# Side-chain replacements in a minibinder against SCO1/SenC

The target was the electron transport protein SCO1/SenC from Methylopila.

Target sequence: MRRRGLLAAAAIALTALGASLDGLTAAVTQVGPFALDRTDGGRLDALQLDGAPYVVVFGFMRCPDVCPTTLNDLALALKLLGRAGESLRAFFIDIDPERDDAGALKAFLASFDPRIVGLTGSPAEVAAAARAFGASARKAGLPDGGYTMEHSSGLFVVDANGLLVDRISPSDPPEAIAARLRRWIEGG

Starting binder: MPELNLEEDLEFFKSVMRRIKERGGLENMRGFLNFYLELAEKYMDPEDYRRFKREAEEFYRRLLQ

All structures and changes in binding described here were computed, not measured.

## Round 1: p.Gly31Leu and p.Leu39Arg

Following p.Gly31Leu and p.Leu39Arg in binder helix 2, predicted binding was greatly reduced. Leu31 rested against target Ser111, which glycine had only grazed. Arg39 brushed target Ala104, as leucine had, and Asp101, but formed no salt bridge. Binder Met1 and Pro2 lost target Asp100 and Arg99, respectively. Neither replacement could be blamed individually, and the starting binder remained the parent sequence.

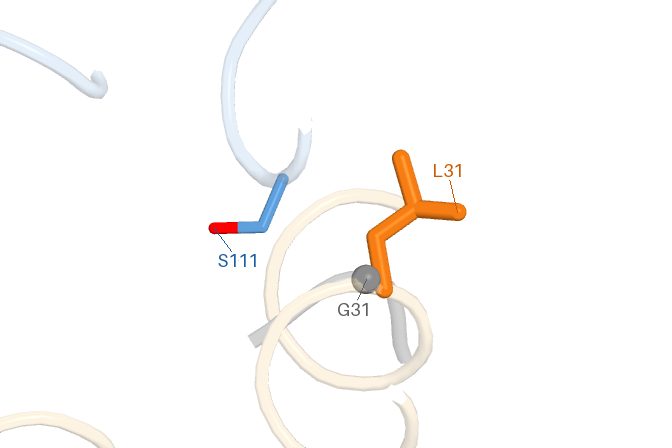
Position 31 in p.Gly31Leu, with the old residue in gray, the new one in orange and target Ser111 in blue. In every panel, a dashed line is a polar contact in that particular model; the description keeps to bonds found in a majority of the models.

## Round 2: p.Val16Thr

Under p.Val16Thr in helix 1, modelled binding was essentially unaffected. Threonine, similar to valine in shape, kept the contact with target Pro68, and binder Glu27 gained one with target Leu76. The hydroxyl seemed tolerated but offered no advantage, so valine stayed.

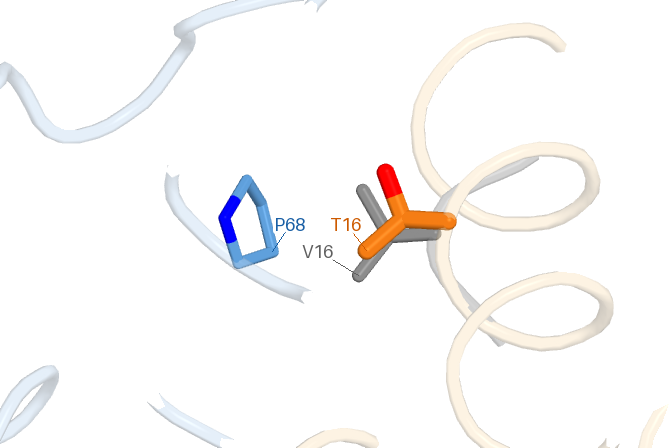
The p.Val16Thr replacement beside target Pro68.

## Round 3: p.Asn28Gly

The helix 2 replacement p.Asn28Gly was flagged for a large predicted affinity loss. Asn28 had hydrogen-bonded to target Asn72 and lain against target Phe112. The variant could not be placed reliably on the target, perhaps because glycine removed those side-chain contacts and loosened the helix. It was dropped.

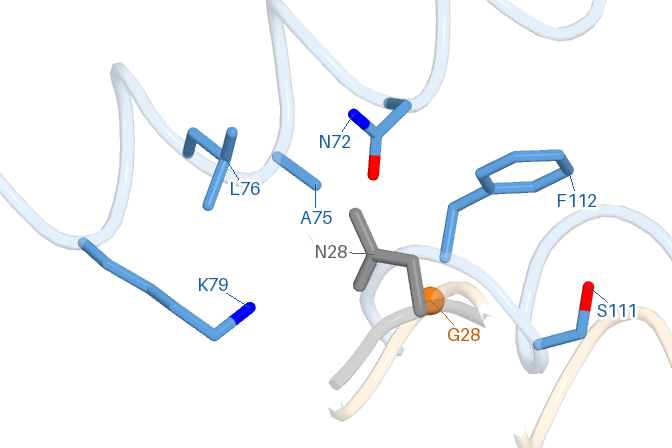
The p.Asn28Gly site with target Asn72, Leu76 and Phe112.

## Round 4: p.Phe32His

Following p.Phe32His in helix 2, computed binding fell sharply. Phe32 had nestled against target Phe108 and Phe112, an aromatic patch that probably suited the smaller, more polar histidine poorly. No dependable binding geometry emerged, and phenylalanine was retained.

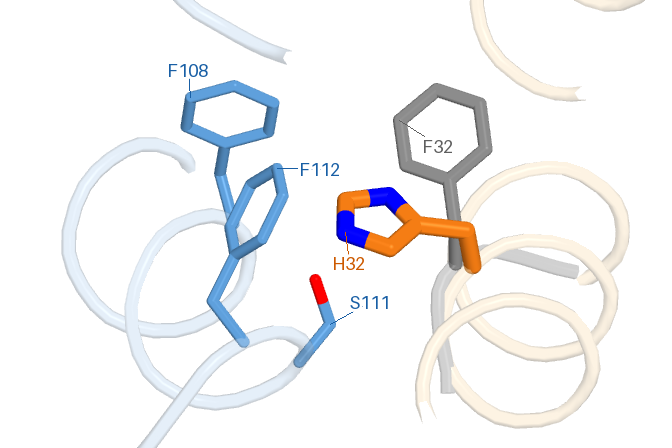
The p.Phe32His replacement near target Phe108, Ser111 and Phe112.

## Round 5: p.Pro2Leu and p.Glu27Ala

Under p.Pro2Leu and p.Glu27Ala, predicted binding was worse. In the binder's N-terminal loop, Pro2 had leaned on target Arg99, whereas leucine only skimmed Arg99 and Ala104. Binder Met1 also lost target Asp100 and Asp101. In helix 2, alanine gave up Glu27's marginal contact with target Lys79. A looser loop or the missing charge could have been responsible, and neither replacement was kept.

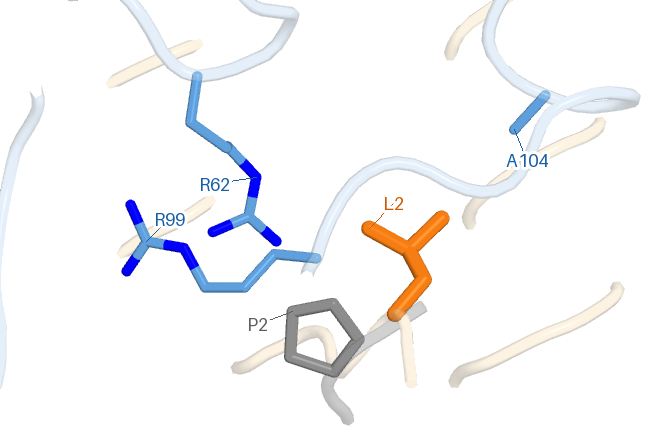
The p.Pro2Leu replacement with target Arg62, Arg99 and Ala104.

## Round 6: p.Gly25Tyr

Modelling flagged p.Gly25Tyr for a large affinity loss. Gly25, in the loop between the binder's helices, had lightly touched target Asn72 and Leu76. The variant had no convincing placement and was discarded. The turn may have needed glycine's backbone freedom, or lacked room for a ring.

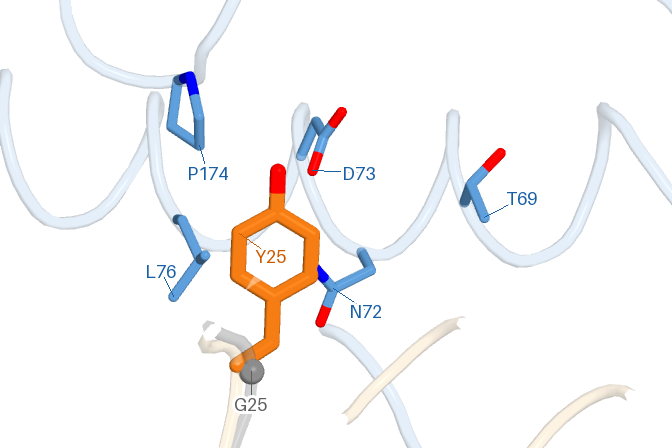
The p.Gly25Tyr variant overlaid on the parent's pose, near target Asn72 and Leu76.

## Round 7: p.Arg23Gln

Following p.Arg23Gln in helix 1, expected binding was much reduced. Arg23 had contacted target Thr69, formed a salt bridge with Asp73 and hydrogen-bonded to the backbone of Asp172. Shorter, uncharged glutamine presumably could not sustain this network, although the variant's position was too uncertain to tell. Arginine stayed.

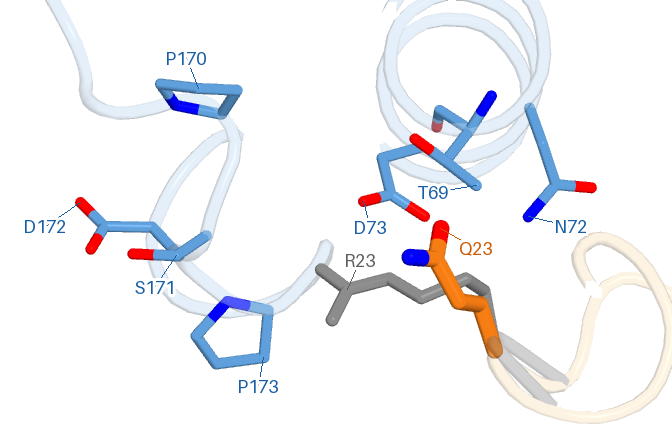
The p.Arg23Gln variant superimposed on the parent's pose, with target Thr69, Asp73 and Asp172.

## Round 8: p.Phe35Gln

Under p.Phe35Gln in helix 2, computed binding was far worse. The ring had covered target Met61, Ala107 and Phe108, and a polar amide was probably a poor match for that hydrophobic surface. The variant yielded no trustworthy complex and was set aside.

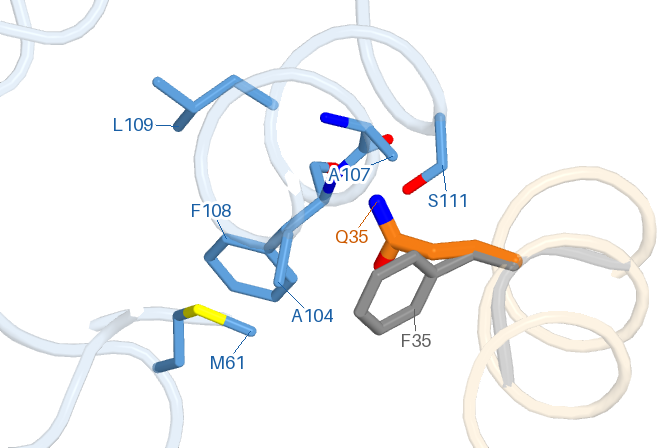
The p.Phe35Gln variant laid onto the parent's pose, beside target Met61, Ala107 and Phe108.

## Round 9: p.Asn28Ile

The p.Asn28Ile replacement was flagged for a predicted affinity gain. Isoleucine gave up the hydrogen bond to target Asn72 but packed against that residue, kept Phe112 and reached Leu76. Binder Met1 lost target Asp100. Together with the glycine result, this suggested that filling the space mattered more than the hydrogen bond. The variant became the parent sequence.

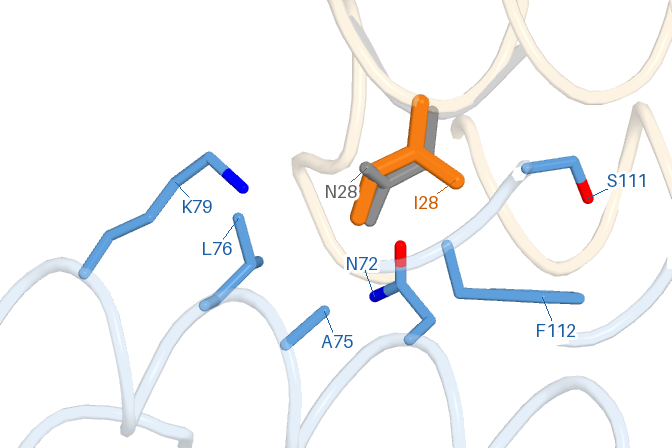
The p.Asn28Ile replacement among target Asn72, Leu76 and Phe112.

## Round 10: p.Glu3Lys

Following p.Glu3Lys in the N-terminal loop, modelled binding was enhanced. Neither side chain touched the target consistently, so direct contacts did not explain the gain. Binder Met1 did regain target Asp100, and the charge reversal may have eased the loop's approach to that acidic region. Lys3 joined the parent sequence.

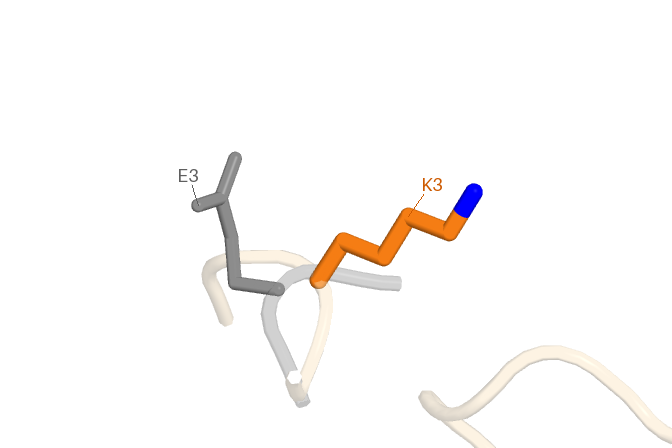
The p.Glu3Lys replacement, with no target residue near enough to draw.

## Round 11: p.Phe12His

Under p.Phe12His in helix 1, predicted binding was about the same. Phenylalanine had spanned target Arg62, Cys63 and Pro64, while histidine met only Arg62. The lost contacts were apparently dispensable or compensated for. The parent sequence was unchanged.

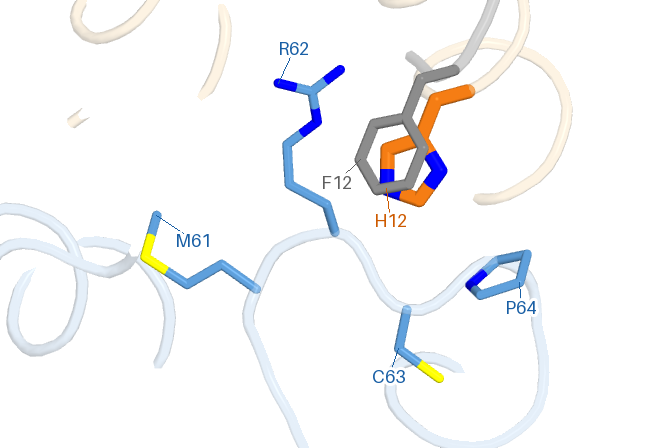
The p.Phe12His replacement beside target Arg62, Cys63 and Pro64.

## Round 12: p.Asp9Glu

The helix 1 replacement p.Asp9Glu drew a flag for a computed affinity loss. The salt bridge to target Arg62 survived, but binder Met1, Pro2 and Phe35 lost target Asp100, Arg99 and Met61, respectively. Accommodating the longer side chain may have shifted the binder. Aspartate was retained.

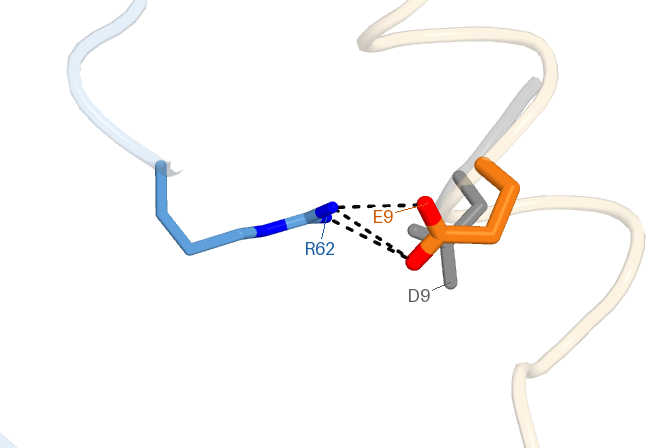
The p.Asp9Glu replacement with target Arg62.

## Round 13: p.Phe12His and p.Arg19Ile

Following p.Phe12His and p.Arg19Ile in helix 1, predicted binding was enhanced. His12 again met only target Arg62. Arg19 had lain against target Asp65 and formed a salt bridge with it; isoleucine lost the bridge but fitted against Asp65, Pro68 and Thr69. Because p.Phe12His alone had changed little, the gain probably came from Ile19's broader packing, though Ile19 was never tested without His12. Both entered the parent sequence.

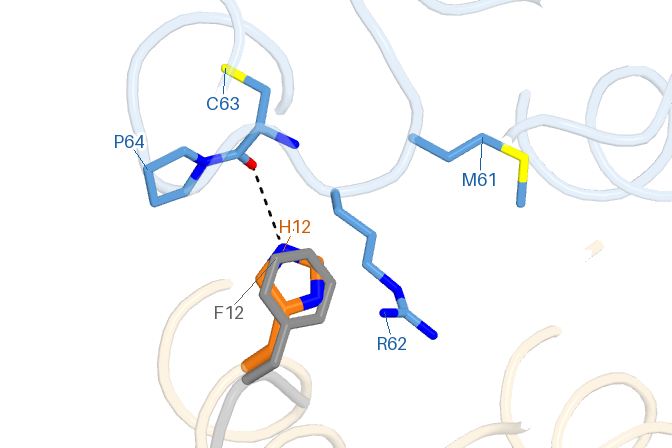
The p.Phe12His half of the pair, with target Met61, Arg62, Cys63 and Pro64.

## Round 14: p.His12Trp

Under p.His12Trp, modelled binding was worse. Tryptophan kept target Arg62 and added Met61, but binder Arg23 lost the hydrogen bond it had been making to the backbone of target Pro170. Since phenylalanine and histidine had both been tolerated, the bulkier ring may have displaced helix 1. Histidine stayed.

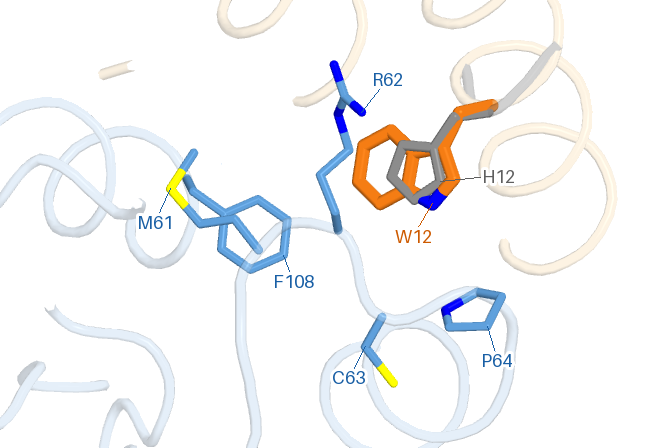
The p.His12Trp replacement near target Met61, Arg62 and Phe108.

## Round 15: p.Ile28Val and p.Tyr43Arg

The helix 2 pair p.Ile28Val and p.Tyr43Arg was flagged for an expected affinity loss. The shorter valine held target Phe112 but no longer reached Asn72 or Leu76. Arg43 formed a salt bridge with target Asp101, which tyrosine had only grazed, and binder Pro2 lost target Arg99. Lost packing may have outweighed the new bridge, but the replacements were not tested separately. Neither was kept.

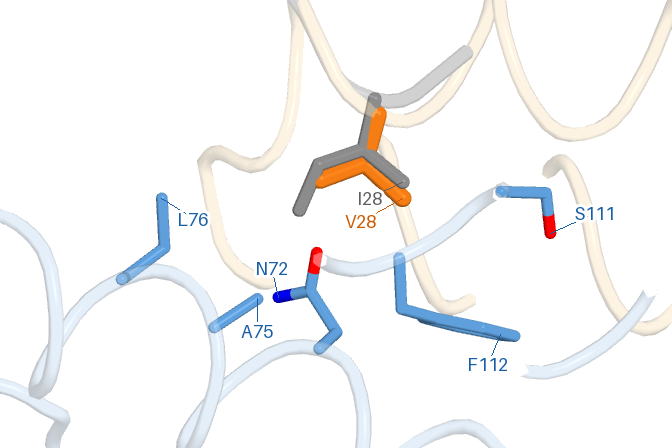
The p.Ile28Val replacement with target Asn72, Leu76 and Phe112.

## The resulting design

The best design came from round 13 and carried p.Glu3Lys, p.Phe12His, p.Arg19Ile and p.Asn28Ile. Its predicted binding was far better than the starting binder's, and its interface was modelled with confidence.

Final binder: MPKLNLEEDLEHFKSVMRIIKERGGLEIMRGFLNFYLELAEKYMDPEDYRRFKREAEEFYRRLLQ

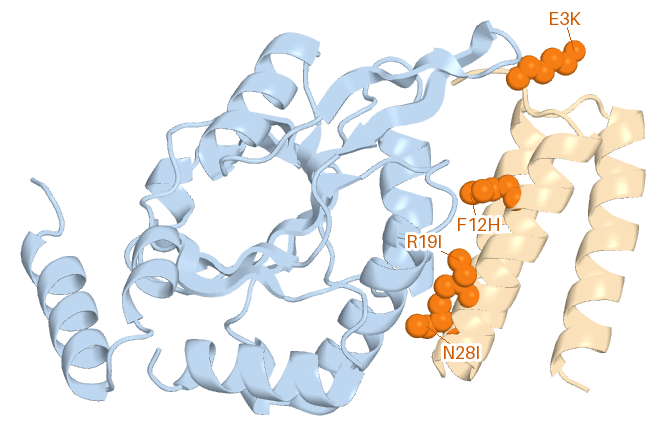
The final complex, with the target in pale blue, the binder in pale orange and the replaced side chains as orange spheres.

## What the target wanted from a binder

The predictions favored a hydrophobic face on binder helix 2: Phe32 and Phe35 over the target patch of Met61, Ala107, Phe108 and Phe112, with Ile28 reaching target Asn72, Leu76 and Phe112. On helix 1, they favored compact Val16 and aliphatic Ile19 around target Pro68, flanked by salt bridges from Asp9 to target Arg62 and from Arg23 to target Asp73. Binder position 16 also tolerated threonine, position 12 accepted histidine or phenylalanine, and position 3 preferred lysine to glutamate.

The predictions disfavored polar replacements for binder Phe32 and Phe35, glycine at 28, glutamine at 23, and extra bulk in the form of Glu9, Trp12 or Tyr25. An added contact or salt bridge did not ensure better predicted binding when other contacts were lost along with it.